Designing a minibinder against RecX

The target is the regulatory protein RecX from an Omnitrophica bacterium, possibly a single domain of it: MSAKTEQLDPLVRAKTIVFRMLNIRPRSEQEIRDRLRLKNLSAGDVDRTVQYFKELELVNDREFARQWISSRLRKPLGPHRIRLELRRKGIAEDLIETELPAQLSTCPEIDTIKELICRREHRYEDLAPDKRRRRLMDYLQRRGFSLPQIIKAMNDHDC

The starting binder is an 87-residue miniprotein: MAKRFFNKRMLWIASRILKKKLKKAKGNFTKESIKNAAKEVREEFGGDPEYTLRDMLQGLAEQSDDPEIREKASKALKLYKEVFEKQ

Here is the predicted structure of the unmutated complex.
């Protein structure tokens, strides 16, 4: 932050910061609020700045969540991890519970788990069956898949 | 005057600004409303020479993927030049 920027009107300074952030990538509303607080802008200036960008439609948490979910499902990550990530970004629960199920309807969790098992099980082929099953379950849980779906996929697995 | 390259994100930002300023001008800039829009952009960016209405219009007219945005930016740029860059 240059000395000239600190002497500007706080709202002009805030807009400049946010335009630079948005030029890099999409941001959630909370990410913008957090950055402006770190730059010592007052709560009133933060609120007015966020409203300005929402009116421009350059900040939109619904669109941010859609893009985030789509990207994470293609990694792939499971719904539990995606929910935690969205909560850390400050996305409202009603948005999460609307947007994530909508995308899961065309990308079922159990099909993703079965594909991962097929691609990954060779990594454990030298292990005893009990150890192999446990290693696969641990891996799938760390990636955020639900335990009931993991168990179902492992019992139905035929590749 | 050197051309400024805009990446996809800056073009998107510039297009949102143009759409907002056009909506405020009821779909068409006049000499008065283009002056007001240029002043607003200058104030919103603290007079930073990197962020001017002129450069945004130029970038959109040359680089936007949307033909409607290119046409609107070109018309606005022509009017901008008549108002600010007279002979």
């Amino acid at each position: 932050m240059s000395a000239k920027t600190e002497q500007l009107d706080p709202l002009v300074r805030a807009k400049t910061i946010v335009f630079r952030m948005l030029n890099i990538r999409p941001r959630s509303e909370q990410e913008i609020r957090d950055r402006l607080r770190l730059k010592n802008l007052s709560a009133g200036d933060v609120d007015r700045t966020v409203q300005y960008f929402k009116e421009l439609e350059l900040v939109n948490d619904r669109e941010f969540a859609r893009q985030w979910i789509s990207s994470r499902l293609r990694k792939p990550l499971g719904p539990h991890r995606i929910r935690l990530e969205l909560r850390r970004k400050g996305i409202a629960e009603d948005l999460i519970e609307t947007e994530l199920p909508a995308q899961l309807s065309t990308c079922p969790e159990i099909d993703t788990i079965k594909e991962l098992i097929c691609r990954r099980e060779h990594r454990y082929e030298d292990l005893a069956p009990d150890k192999r099953r446990r290693r696969l379950m641990d891996y799938l849980q760390r990636r955020g898949f639900s335990l009931p779906q993991i168990i179902k996929a492992m019992n139905d697995h035929d590749c | 005057m050197a051309k400024r390259f805009f990446n996809k994100r800056m073009l998107w930002i510039a297009s949102r600004i143009l759409k907002k300023k056009l909506k405020k001008a009821k779909g068409n800039f006049t000499k008065e409303s283009i002056k007001n829009a240029a002043k607003e952009v200058r104030e919103e960016f603290g007079g930073d020479p990197e962020y001017t209405l002129r450069d945004m219009l130029q970038g959109l007219a040359e680089q936007s993927d949307d033909p409607e945005i290119r046409e609107k930016a070109s018309k606005a740029l022509k009017l901008y030049k008549e108002v600010f860059e007279k002979q």

The site on RecX is mostly helical, with hydrophobic F19, L22, L56 and L58 among polar neighbours such as N23, Y52 and E57. The binder's first helix lies across it, presenting R9, W12, I13, R16, I17 and K20, while its second helix adds E44 and F45. Each candidate is compared with the template, meaning the best design so far. All structures and binding effects here are predictions from modelled interfaces, not measurements.

1. The binder bearing M10L and T52F is predicted to form a much looser complex than the template. Binder M10, in the first helix, only grazes target N23, and binder T52 sits in a loop with no consistent contact. The candidate cannot be placed reliably on the target. Such sparse starting contacts do not explain the loss, and neither substitution can be singled out.

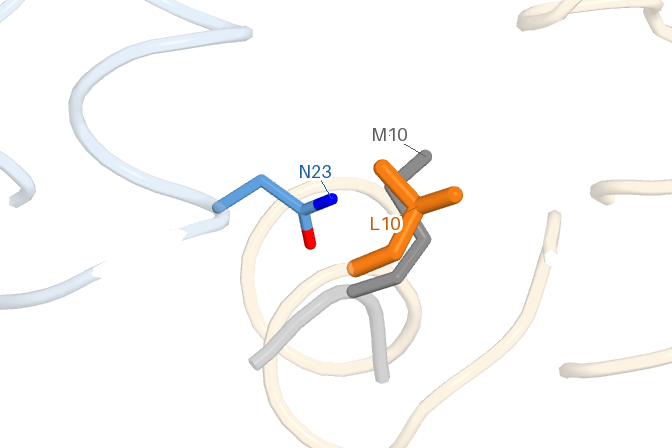
Binder substitution M10L beside target N23, with the old side chain in gray, the new one in orange and the target in blue. Each close-up shows one of several predicted models, with close polar atoms joined by dashes; only those that persist from model to model count as bonds in the text.

2. For binding to the target, R9M with Y51I is predicted to be detrimental. Binder R9 lies against target N23, R25 and P26, while the loop residue Y51 has no regular partner in this template. No dependable binding arrangement emerges. Methionine keeps much of arginine's length but loses its polar tip, which may matter beside N23, though Y51I could also be responsible.

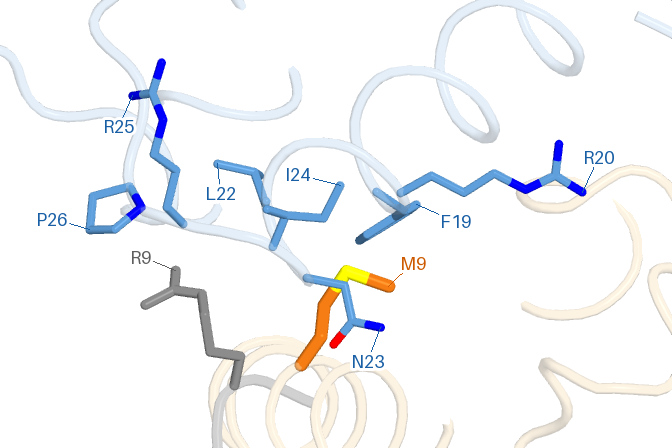
R9M near target F19 and the stretch from R20 to P26, with the variant laid onto the earlier design's pose.

3. Applied to the template, R16F and F45T strongly disfavor binding in the model. Binder R16 forms a salt bridge with target E57, hydrogen-bonds to the L56 backbone and rests against L58. Binder F45 meets target F19. The candidate has no well-defined placement. A rigid ring may fit poorly at 16, and threonine offers F19 far less hydrophobic surface, but the two effects cannot be separated.

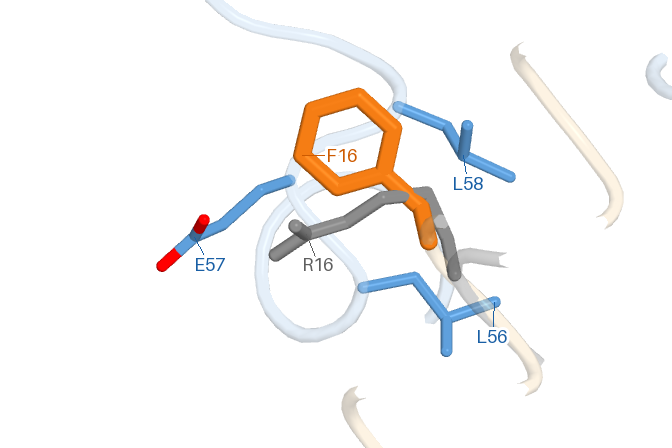
R16F with target L56, E57 and L58.

4. With R16A alone, the complex is likely tighter. Alanine gives up the salt bridge to target E57 and the hydrogen bond to L56, keeping contact with L58, and binder W12 now also reaches target L22. Removing the long side chain may let the helix settle against the leucines. Exposed salt bridges often contribute little because water competes for both partners. R16A enters the template.

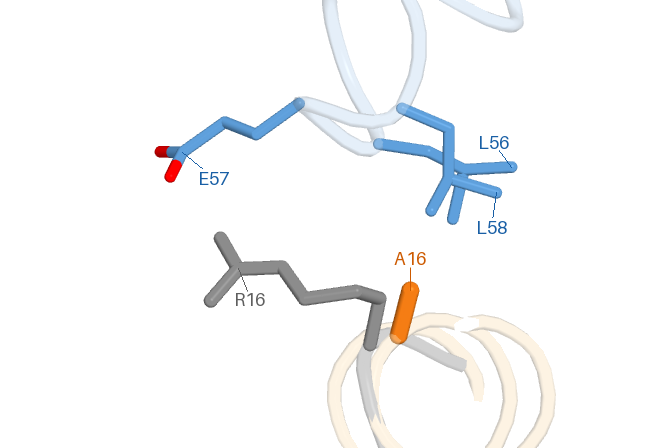
R16A with target L56, E57 and L58.

5. The pair I17L and K86N is predicted to be beneficial. Binder position 17 touches target F19 as either isoleucine or leucine, and position 86, near the binder's end, stays clear of the interface. Leucine suits helices better and presents a different shape to the ring, but unchanged contact partners cannot tell us which substitution helps. Both are carried forward.

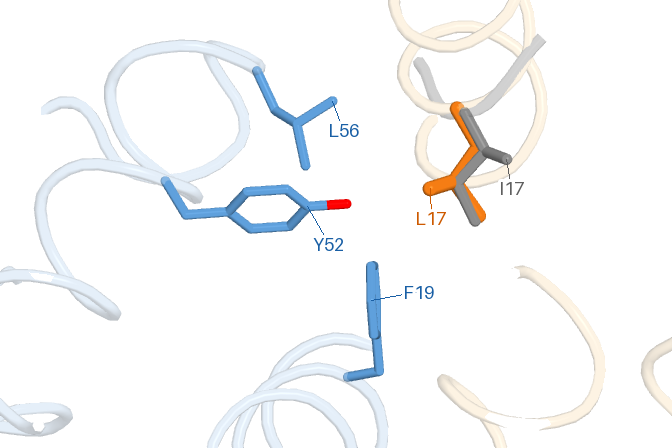
I17L with target F19, Y52 and L56.

6. Applied to the new template, A16V is expected to disfavor binding strongly. Valine meets target L56 and L58, just as alanine now does, but binder R9 loses contact with target L22. Valine branches next to the backbone, making it bulkier there and less comfortable in a helix. With arginine also ranking below alanine, the inference is that this position has little room to spare.

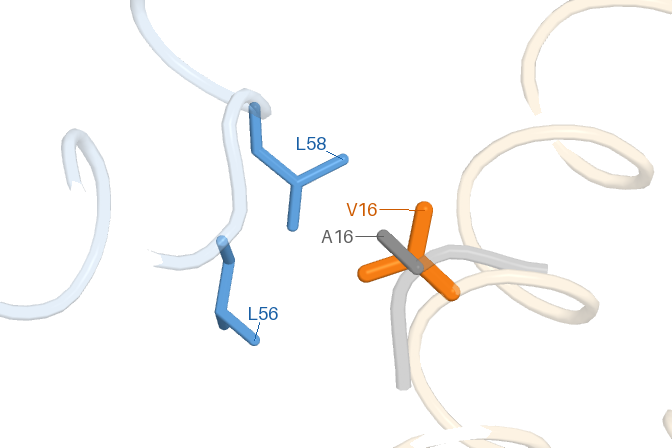
A16V with target L56 and L58.

7. The candidate carrying I13T and K20L likely binds far more loosely. In the template, binder I13 nestles among target F19, L22 and N23, while binder K20 lies along target Y52 and L56 and forms a salt bridge with E55. The model finds no convincing placement afterward. Threonine brings a hydroxyl to a largely hydrophobic spot and leucine removes a charge pair, so either could contribute.

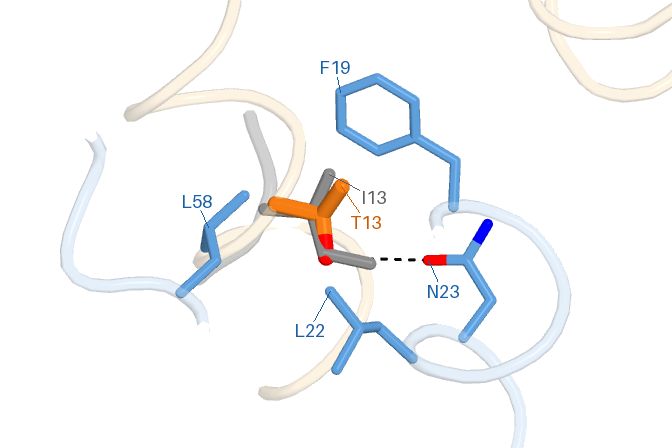
I13T with target F19, L22, N23 and L58.

8. For predicted binding, W12R is about neutral. Binder W12 rests on target L58. Arginine keeps that contact and adds a hydrogen bond to the target's E57 backbone and a salt bridge with E63. Elsewhere, binder E44 pairs with target K15, but binder R9 leaves L22 and N23. Gains and losses appear to cancel, and the template keeps tryptophan.

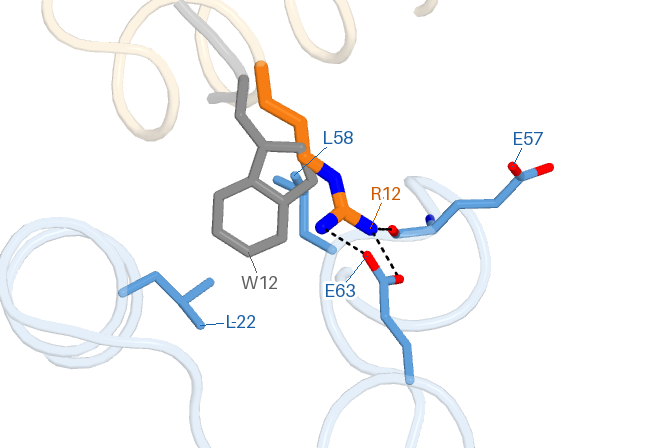
W12R with target L22, E57, L58 and E63.

9. On its own, I13Q strongly disfavors binding in the prediction. Binder I13 had engaged target F19, L22 and N23, and with glutamine the binder has no reliable position on RecX. Burying an amide against a ring and a leucine probably costs hydration with little in return. Candidate 7 is consistent with this need for a hydrophobic residue at 13.

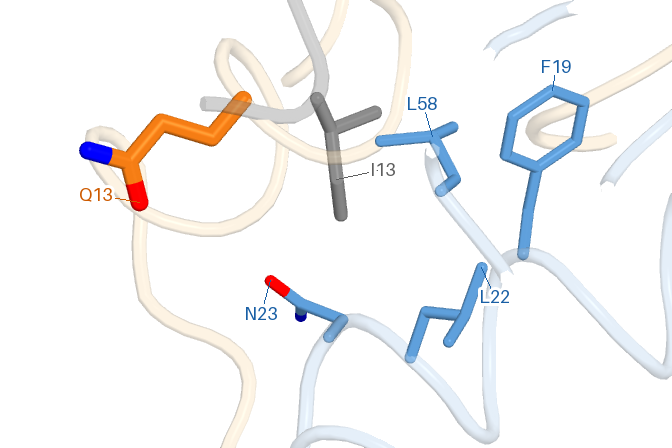
I13Q with target F19, L22, N23 and L58, the variant laid onto the earlier design's pose.

10. With R9T and Y51H, the complex is likely much looser. In this template, binder R9 runs along the target from L22 to R25 and hydrogen-bonds to the N23 backbone, and binder Y51 also hydrogen-bonds to N23. Threonine touches only N23, and histidine makes no lasting contact. Both replacements are shorter and probably lack the reach, though their shares of the loss are unknown.

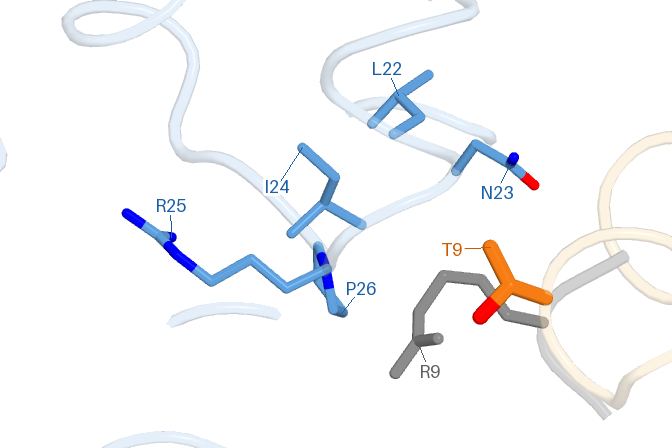
R9T beside target L22, N23, I24, R25 and P26.

11. For binding to the target, L17F is computed to be detrimental. Phenylalanine keeps leucine's contact with target F19 and adds L56, and binder E44 comes to rest against target Y52. However, binder R9 loses L22, binder K20 loses Y52, and the backbone hydrogen bond between binder E44 and target T16 disappears. The larger ring seems to gain its extra contact by displacing its neighbours.

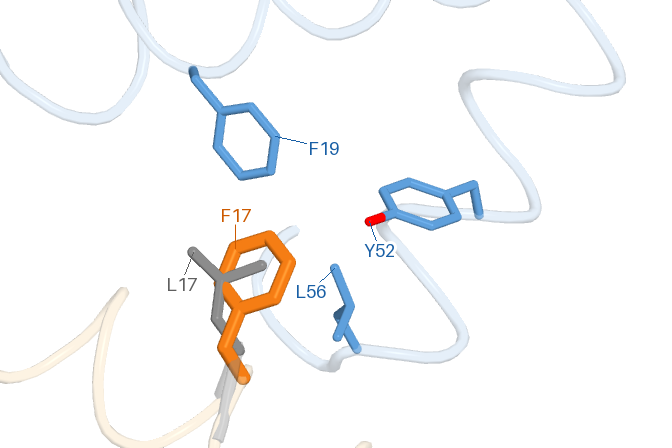
L17F with target F19, Y52 and L56.

12. Applied together, E43N and Y51Q are predicted to disfavor binding strongly. Binder E43, in the second helix, skims target V12 and T16, and asparagine skims only V12. Glutamine at 51 loses tyrosine's hydrogen bond to target N23, and binder E44 loses its backbone bond to T16. Every candidate replacing Y51 has fared worse so far, but each carries a second substitution, so the case for tyrosine is circumstantial.

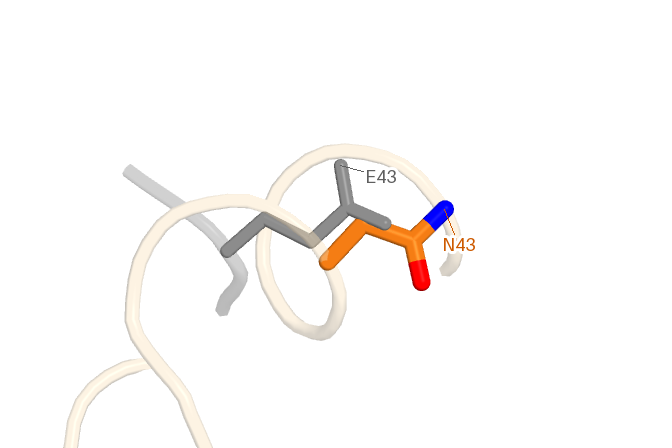
E43N, with the old binder laid onto the new pose and no target residue close enough to draw.

13. The binder bearing K20Q and E44Q likely forms a tighter complex. Binder Q20 keeps lysine's contacts with target Y52 and L56 without the salt bridge to E55. Binder E44 had touched target F19 and hydrogen-bonded to Y52 and, through backbone, T16. Q44 lies against K15 and F19 and hydrogen-bonds to T16 and the V12 backbone. An amide can donate to a backbone carbonyl, which a charged glutamate cannot. That may help, but the gain belongs to the pair, and both join the template.

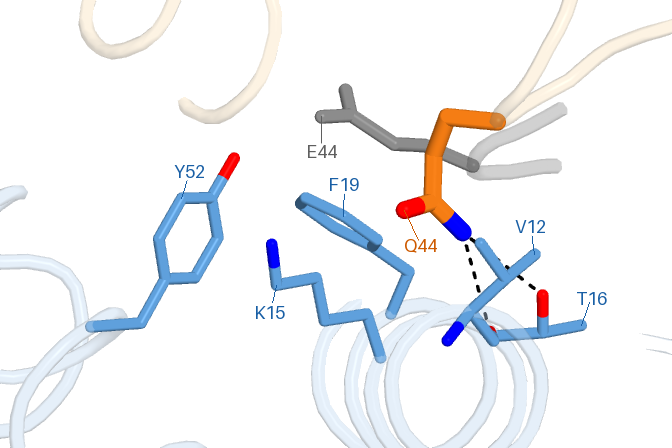
E44Q with target V12, K15, T16, F19 and Y52.

14. G59S with L79I is expected to be detrimental to binding. These positions sit in the binder's third and fourth helices, and neither engages the target consistently before or after. The contacts offer no explanation, though a change in the binder's own packing is possible.

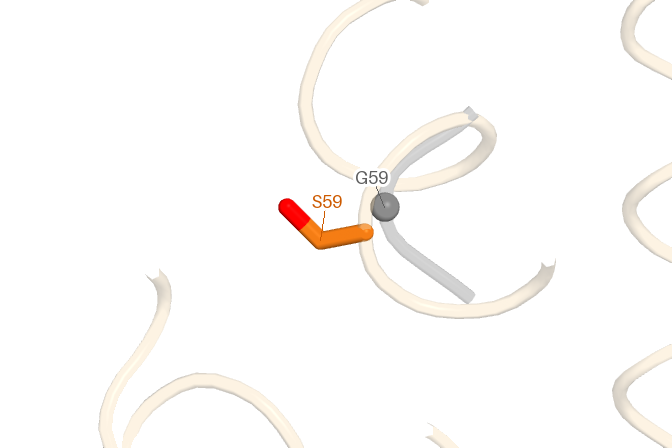
G59S, with no target residue close enough to draw.

15. Applied to the template, Q20N disfavors binding in the model. The shorter binder side chain keeps target L56 but misses Y52. Binder Q44 loses its hydrogen bonds to V12 and T16, and binder R9 loses P26. New hydrogen bonds link binder E43, F45 and Y51 to target T16, R20 and N23 respectively, yet do not make up the difference. Since the amide is unchanged, reach probably matters at binder position 20.

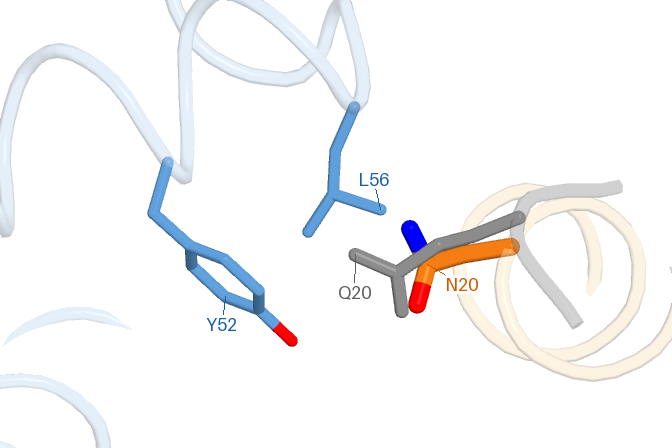
Q20N with target Y52 and L56.

16. With Q44N and T52F, the complex is likely far looser. Binder N44 only brushes target F19, losing glutamine's contact with K15 and its hydrogen bonds to V12 and T16. Binder position 52 remains off the interface. Binder I13 gains target L58, but W12 loses L22 and A16 loses L56. Asparagine looks too short, although T52F also appeared in the poorly ranked first candidate and may share the blame.

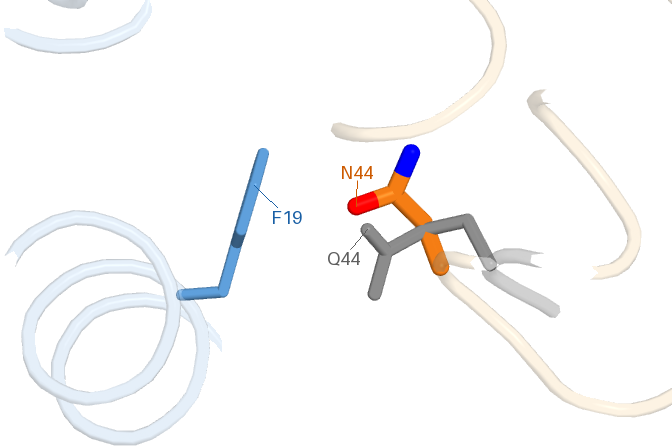
Q44N with target F19, the old binder laid onto the new pose.

The best design overall is candidate 13, which carries R16A, I17L, K20Q, E44Q and K86N. It is predicted to bind far better than the start, with a confidently modelled interface.

Its sequence is: MAKRFFNKRMLWIASALLKQKLKKAKGNFTKESIKNAAKEVREQFGGDPEYTLRDMLQGLAEQSDDPEIREKASKALKLYKEVFENQ

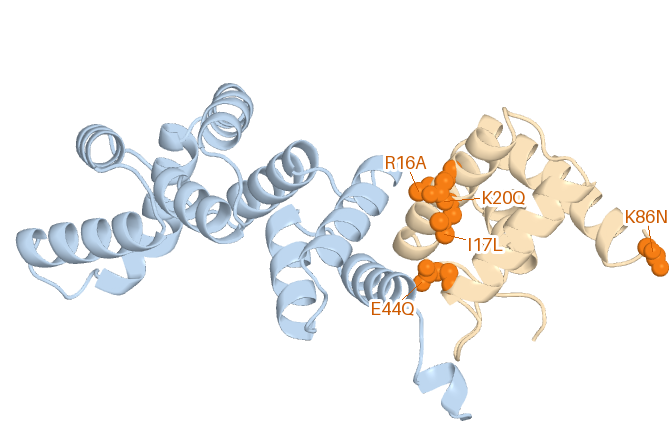
The final complex, with the target in pale blue, the binder in pale orange and the side chains that differ from the start as orange spheres.

The predictions favor a first helix that fits closely over the target's F19, L22, L56 and L58. On the binder, that means hydrophobic isoleucine at 13, small alanine at 16 and leucine at 17, with F45 from the second helix also meeting target F19. Position 12 accepts tryptophan or arginine, both long enough to cover target L58.

Around that core, the models favor long polar side chains on the binder: glutamine at 20 for target Y52 and L56, and glutamine at 44 for target V12, K15 and T16. Binder R9, beside target L22, N23 and P26, and Y51 look worth keeping, though the evidence for them, as for F45 and Q44, comes from paired substitutions. The predictions argue against polarity at 13, extra bulk at 16 or 17, and shortened side chains at 20 or 44. Nor do they reward salt bridges for their own sake, since the best design does without the ones earlier templates made to target E55 and E57.